Mutations in a nanobody modelled against a bacterial GYF domain-containing protein

Target sequence: MRFWVFDKRTKKILGPYSVERFKAMPGLLTLDTKVAPEGASRVHDWRKVKDVPVLKGLLDAVGTPENPEVVEPDEPTPPPKR

Starting nanobody (VHH) sequence: QVQLQESGGGLVQAGGSLRLSCAASGISIRYPLVAWYRQTPGKQRERIAIINTDGTPYYVDSVKGRFTISRDDAKNTMYLQMNSLIPEDTAVYYCNLIRVSDDDANDFWGRGTQVTVSS

In silico complex, binder last:
Amino acid sequence: MRFWVFDKRTKKILGPYSVERFKAMPGLLTLDTKVAPEGASRVHDWRKVKDVPVLKGLLDAVGTPENPEVVEPDEPTPPPKR
Amino acid sequence: QVQLQESGGGLVQAGGSLRLSCAASGISIRYPLVAWYRQTPGKQRERIAIINTDGTPYYVDSVKGRFTISRDDAKNTMYLQMNSLIPEDTAVYYCNLIRVSDDDANDFWGRGTQVTVSS
């Protein structure tokens, strides 16, 4: 399953990316990041990551903080599984 | 005020080609998600092509290899090149923009243009 993602920095829509591709791009998602499934393009299909279980689960699994008080010295670099 | 105007539709024989245009005003097409839809009577509107802001296109299988979506950001216009048309392509074609921001998302639709492919 792939998702479009709204990039706040550039104001552009990126993707669509698979869940595995999101795992390889740490820092792209926050709980407030707007996403929509690849096949959807209506306004109500755009939701925050916190309301999208498969993507929220990525953030919960790596323990990425929503605030900057926790600073990792190195980027997480999970190897590609495929 | 946002307005989308399709043009380029019409009657064409099977095997022919058409190019649809969608001119946007009141919104820049650089940032929205840009798509073409089509609808036949009695069916739901179907997204057939979509292009992201970096110009990467995506198509449903039924049009892949025959249709090409593109955008010209300087002219604020998007296009759908339709080649090798078949009668099943007969539909009203709509352009669509989805504008996303930090707080909301808005969609915009054209009025549609009829494409009729005769056998």

The site spans target strand residues, including Trp4, Phe6, Lys11 to Ile13 and Lys34, and a largely loop segment from Glu38 to Trp46. At the start, the binder's CDR1 and CDR2 lie against Trp4 and the stretch from Lys11 to Pro16, while CDR3 reaches Phe6, Lys8, Lys34, Ser41, Val43 and Trp46. Binder framework residues Tyr37 and Arg47 hydrogen-bond to the Glu38 to Ser41 loop.

All structures and effects described here come from comparing computed models, and none is measured. Numbering is sequential along each chain and follows no antibody scheme. Mutations always refer to the binder, and each design is built on, and compared with, the running best.

The first design combines Y31Q, S101M and N106V. Binder Tyr31 rests against target Lys11 and Lys12, whereas Ser101 only grazes target Phe6 and Lys34, and Asn106 grazes Val43. The design ranks lower, so the starting sequence stays. No reliable pose emerges. Losing an aromatic face against the lysine chains may matter, but the three mutations cannot be separated.

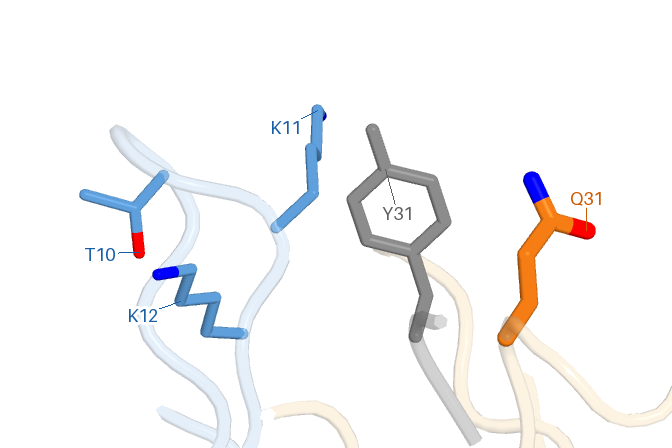
Y31Q beside target Thr10, Lys11 and Lys12, with the old side chain in gray, the new one in orange and target residues in blue. Here and below, any dashes link polar atoms that lie close in one sampled model; a bond that most other predictions lack is treated as absent in the text.

T53S removes a methyl group from a CDR2 threonine that contacts target Lys12 and hydrogen-bonds to the backbone of Ile13. The modelled interaction gets much stronger, and this design becomes the running best. Ser53 keeps both contacts, packs against Ile13 as well, and adds a backbone-to-backbone hydrogen bond with it. The smaller side chain probably lets the loop settle closer to the target strand while retaining a hydroxyl.

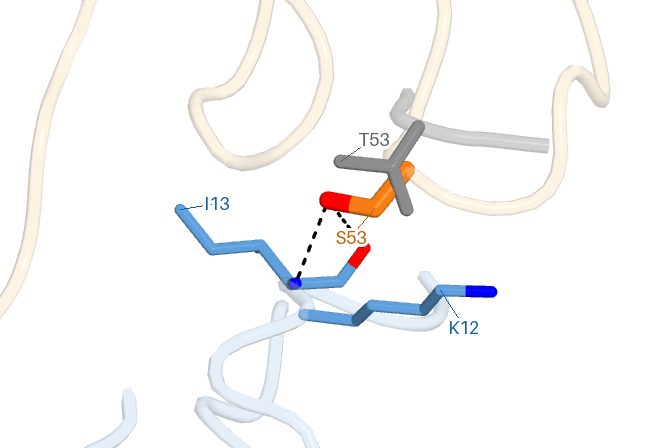
T53S with target Lys12 and Ile13.

Next come S53W, Y58H and I98K together. Ser53 is hydrogen-bonded to target Ile13, Tyr58 lies against target Trp4 and Pro16, and Ile98 against Trp46. Predicted affinity falls sharply, and the mutations are dropped. The complex cannot be modelled with confidence. An indole could crowd the close approach to the strand, and a lysine could bring charge into a nonpolar contact, though neither is tested alone.

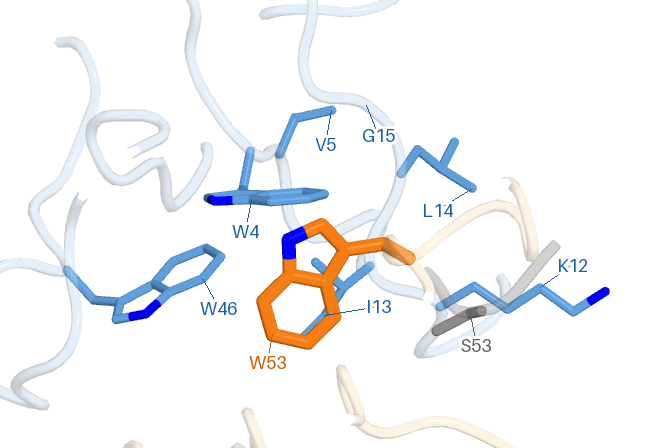
S53W, laid onto the earlier design's pose, with target Trp4, Val5, Lys12 to Gly15 and Trp46.

A105W enlarges a CDR3 alanine that touches target Val43 and Trp46. The predicted effect is strongly negative, and alanine stays. Trp105 retains both neighbors and reaches target Lys34, to which binder Ser101 and Asp102 also gain backbone hydrogen bonds. These added contacts do not explain the result; one possibility is that the loop accommodates so large a ring poorly.

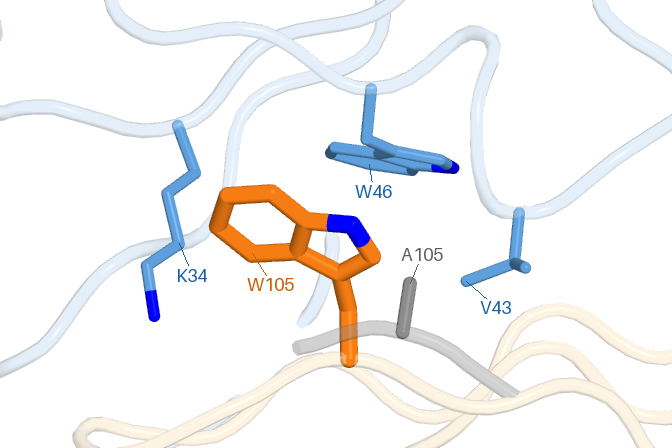
A105W with target Lys34, Val43 and Trp46.

I98L shifts the branch point of the CDR3 side chain that leans on target Trp46. Predicted binding is reduced, so isoleucine is retained. Leu98 touches target Arg42 and Val43 in addition to Trp46, so lost contact is not the cause. Because the two residues match in size and are both hydrophobic, shape is the likelier explanation.

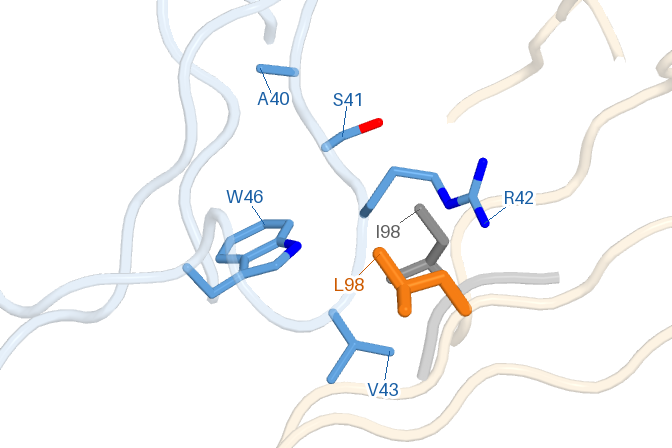
I98L with target Ala40 to Val43 and Trp46.

D103N neutralizes a CDR3 aspartate at the fringe of target Lys34. Predicted binding is essentially unchanged, and the mutation is not adopted. Asn103 makes only glancing contact with target Lys34 and Lys48, suggesting that charge at this position contributes little despite the nearby lysines.

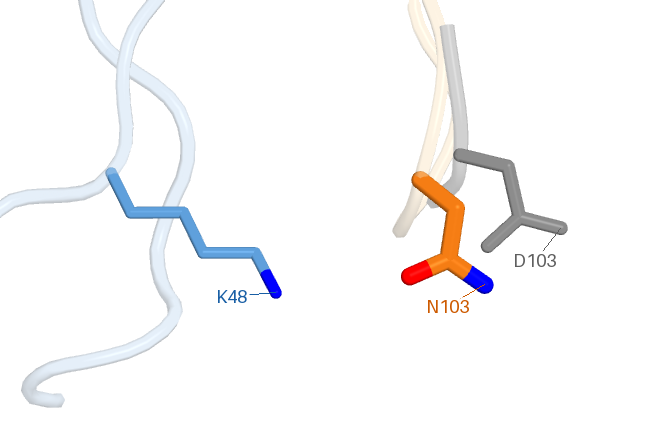
D103N with target Lys48.

Another design brings together T56H, Y58F and D107T. Thr56 has no persistent target contact, Tyr58 packs against target Trp4 and Pro16, and Asp107 against Val43. Predicted affinity rises, and all three mutations enter the running best. His56 reaches Pro78 near the target's C-terminus, Phe58 and Thr107 keep their predecessors' partners, and binder Ser101 gains a backbone hydrogen bond to target Lys34. Removing a hydroxyl and a charge beside nonpolar groups may ease burial, but the gain belongs to the set as a whole.

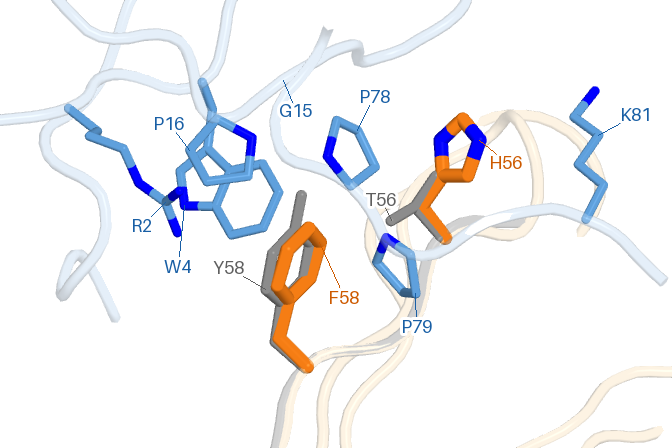
Y58F and T56H, with the old binder laid onto the new pose, near target Arg2, Trp4, Gly15, Pro16, Pro78, Pro79 and Lys81.

I98M and T107V alter CDR3 where Ile98 meets target Ser41 and Trp46 and Thr107 meets Val43. This pair ranks higher and is carried forward. Met98 keeps both partners and adds target Arg42, while Val107 moves its contact from Val43 to Arg42. Flexible, unbranched methionine may fit where leucine does not, and valine offers a wholly nonpolar surface to the aliphatic part of the arginine. Either mutation, or both, could be responsible.

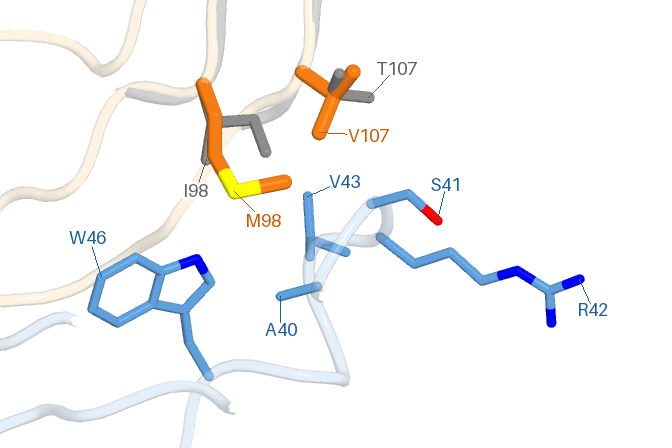
I98M and T107V with target Ala40 to Val43 and Trp46.

P32A replaces a CDR1 proline that only brushes target Ile13. The modelled interaction gets weaker, and the running best keeps its proline. Ala32 has no lasting target contact, and binder Met98 loses its packing against target Arg42. Proline restricts the backbone, so its role may be to hold the loop in shape more than to touch the target.

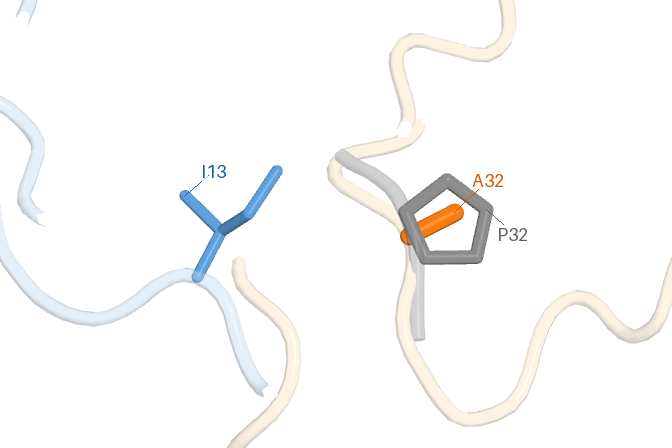
P32A with target Ile13.

L33V shortens the neighboring leucine, which sits against target Trp4 and Ile13. The design ranks far lower and is set aside. It yields no dependable pose, so new contacts cannot be assigned. Valine is still hydrophobic, but plausibly lacks the reach to fill the space between these target side chains.

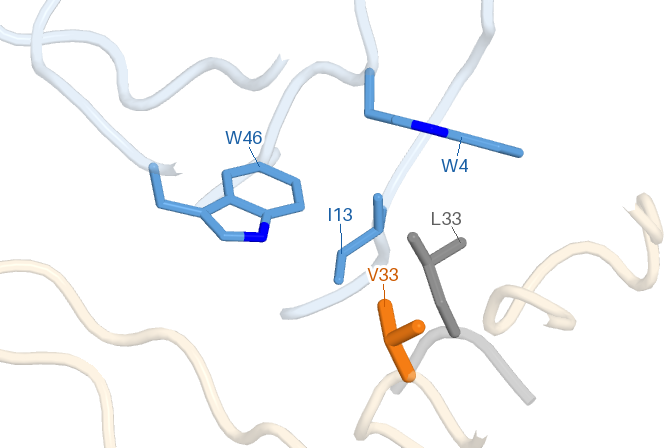
L33V with target Trp4, Ile13 and Trp46.

A105S adds a hydroxyl to the alanine that now touches target Val43. Predicted affinity stays about level, leaving the running best as it is. Ser105 keeps the same contact. Taken with the tryptophan result, this suggests that small size matters more here than strictly nonpolar character.

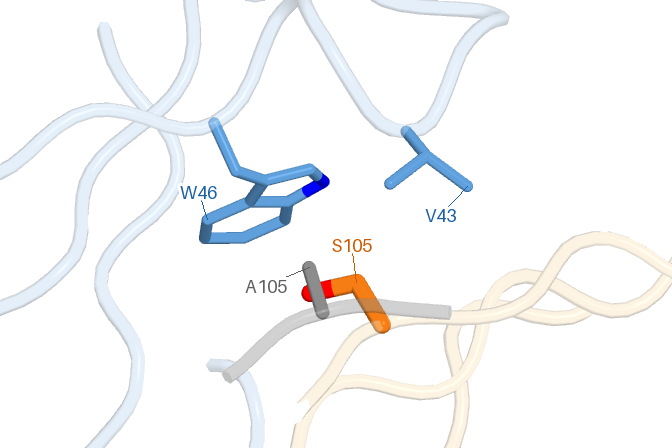
A105S with target Val43 and Trp46.

L33Q puts a polar amide in place of the leucine on target Trp4 and Ile13. Predicted binding is greatly reduced, and Leu33 remains. Gln33 still touches both residues, and binder Tyr37 and Asn52 gain packing on target Ser41 and Trp4, respectively. However, the salt bridge from binder Asp54 to target Lys12 disappears, as do the backbone hydrogen bonds from Ser101 and Asp102 to target Lys34. Together with the valine result, this implies a need for both reach and hydrophobicity.

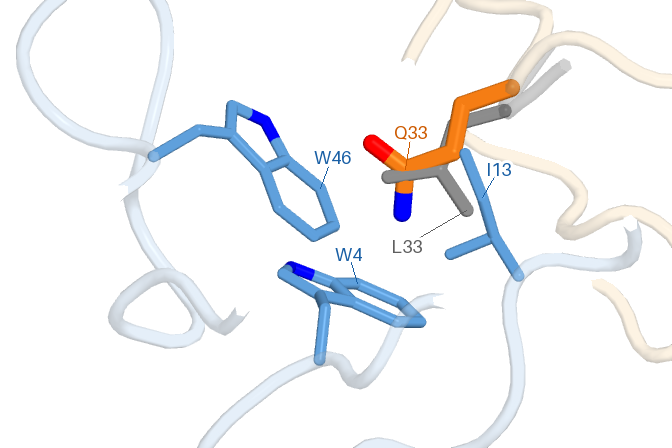
L33Q with target Trp4, Ile13 and Trp46.

P32A returns in combination with P57G and N106S. Pro32 and Asn106 lightly touch target Ile13 and Val43, respectively, and Pro57 makes no regular target contact. The predicted effect is negative, and none of the three is kept. Their own contacts hardly change, but binder Arg47 loses its hydrogen bond to the backbone of target Ala40, and Met98 again loses target Arg42. Since P32A alone also ranks lower, it may account for the decline, leaving the other two mutations unresolved.

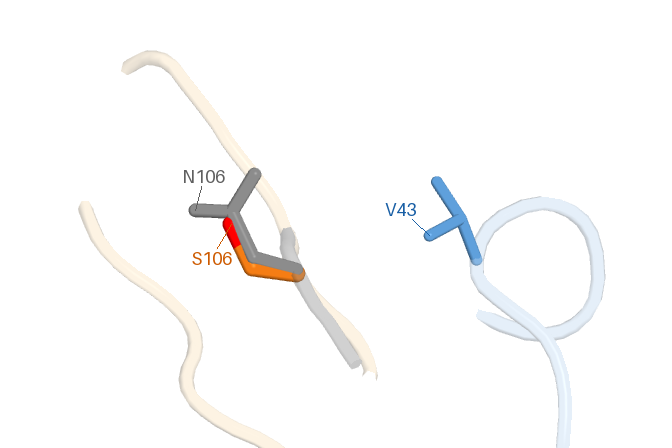
N106S with target Val43.

D102R, A105K and V107T all lie in CDR3. Asp102 forms a salt bridge with target Lys11 and a backbone hydrogen bond to Lys34, Ala105 contacts Val43, and Val107 contacts Arg42. The modelled interaction gets much weaker, and the design is discarded. The pose shifts: Arg102 and Lys105 find no stable partner, and Thr107 only skims target Val43. Binder Asn106 now packs against Val43, but Ser101 loses its bond to target Lys34. Adding positive charge opposite a lysine-rich surface is a likely contributor, though no mutation is isolated.

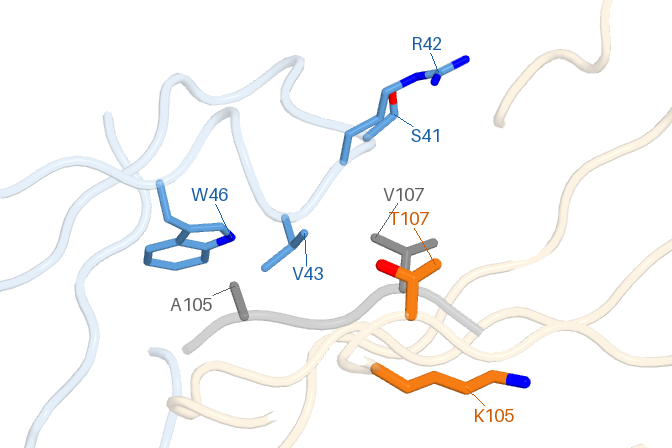
V107T and A105K with target Ser41, Arg42, Val43 and Trp46.

Y31N, S53M and D103Y touch all three CDRs. Tyr31 lies on target Lys11, Ser53 packs against Lys12 and Ile13 and bonds to the Ile13 backbone, and Asp103 grazes Lys34. Predicted affinity falls steeply, so the running best stands. Asn31 is only marginally in contact with target Lys11 and Ile13, Tyr103 stays peripheral, and Met53 holds none of the serine's interactions. Loss of the strand hydrogen bonds is a plausible cause, perhaps compounded by removal of the Tyr31 ring.

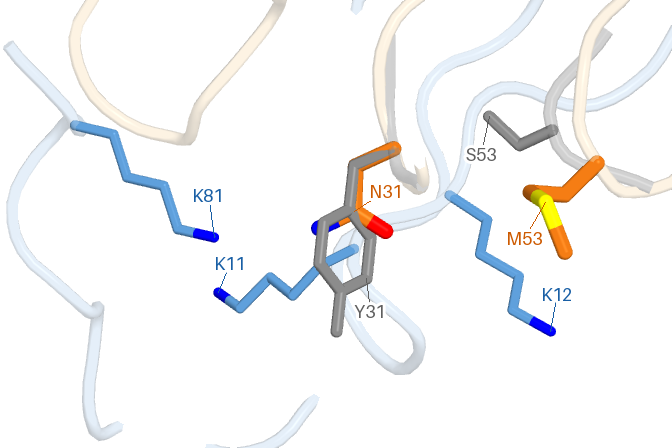
S53M and Y31N, with the old binder laid onto the new pose, near target Lys11, Lys12 and Lys81.

S53D is combined with V100L and D102L. Ser53 engages target Lys12 and Ile13, Val100 nestles among Phe6, Ile13, Lys34 and Trp46, and Asp102 interacts with Lys11 and Lys34. This design ranks much lower and is not retained. Its pose is too uncertain to interpret. Aspartate may suit the close backbone contact poorly, Leu100 may crowd its neighbors, and Leu102 cannot form a salt bridge, but their shares are unknown.

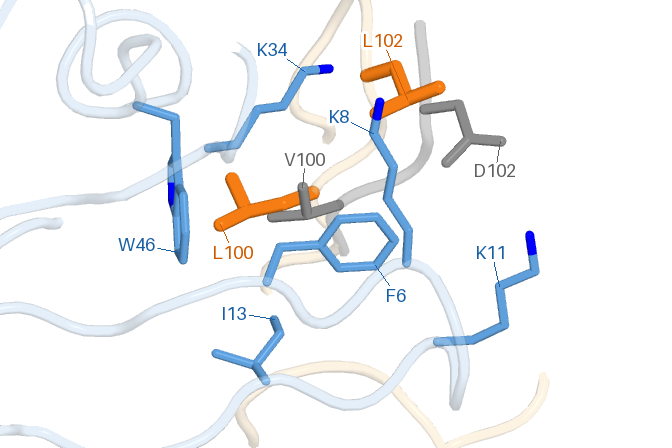
V100L and D102L, laid onto the earlier design's pose, with target Phe6, Lys8, Lys11, Ile13, Lys34 and Trp46.

The best design overall carries T53S, T56H, Y58F, I98M and D107V, the last reached by way of threonine. It ranks far higher than the starting nanobody, and its interface is predicted with confidence.

Final sequence: QVQLQESGGGLVQAGGSLRLSCAASGISIRYPLVAWYRQTPGKQRERIAIINSDGHPFYVDSVKGRFTISRDDAKNTMYLQMNSLIPEDTAVYYCNLMRVSDDDANVFWGRGTQVTVSS

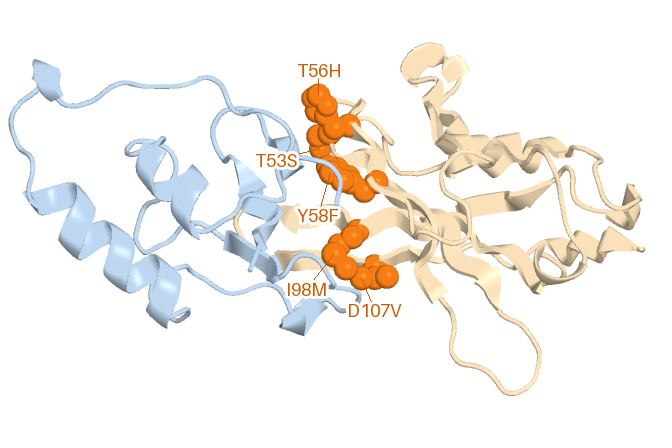
The final complex, with the target in pale blue, the binder in pale orange and side chains that differ from the start as orange spheres.

The predictions favor a binder that covers target Trp4, Phe6, Ile13 and Trp46 with well-fitted nonpolar side chains while hydrogen-bonding to the target backbone. The clearest preferences are for binder Leu33 against Trp4 and Ile13, a small serine at 53 beside the Ile13 backbone, and Pro32, probably for loop shape. Position 105 accepts alanine or serine. Phe58 on target Trp4 and Pro16, and Met98 and Val107 by target Arg42, are supported only as parts of combinations, as is His56, which has no steady contact in the final model.

The favored model also retains binder Tyr31 against target Lys11, Ile50 against Trp4, Val100 between Phe6 and Trp46, and the acidic Asp54 and Asp102 opposite Lys12 and Lys11, although none is varied alone. Binder Arg47, Asn52, Ser101 and Asp102 supply further hydrogen bonds. The predictions argue against a shorter or polar residue at 33, leucine at 98 and bulk at 105 and, less directly, against larger residues at 53 or added positive charge in CDR3. Extra contacts alone do not ensure better predicted binding to this target.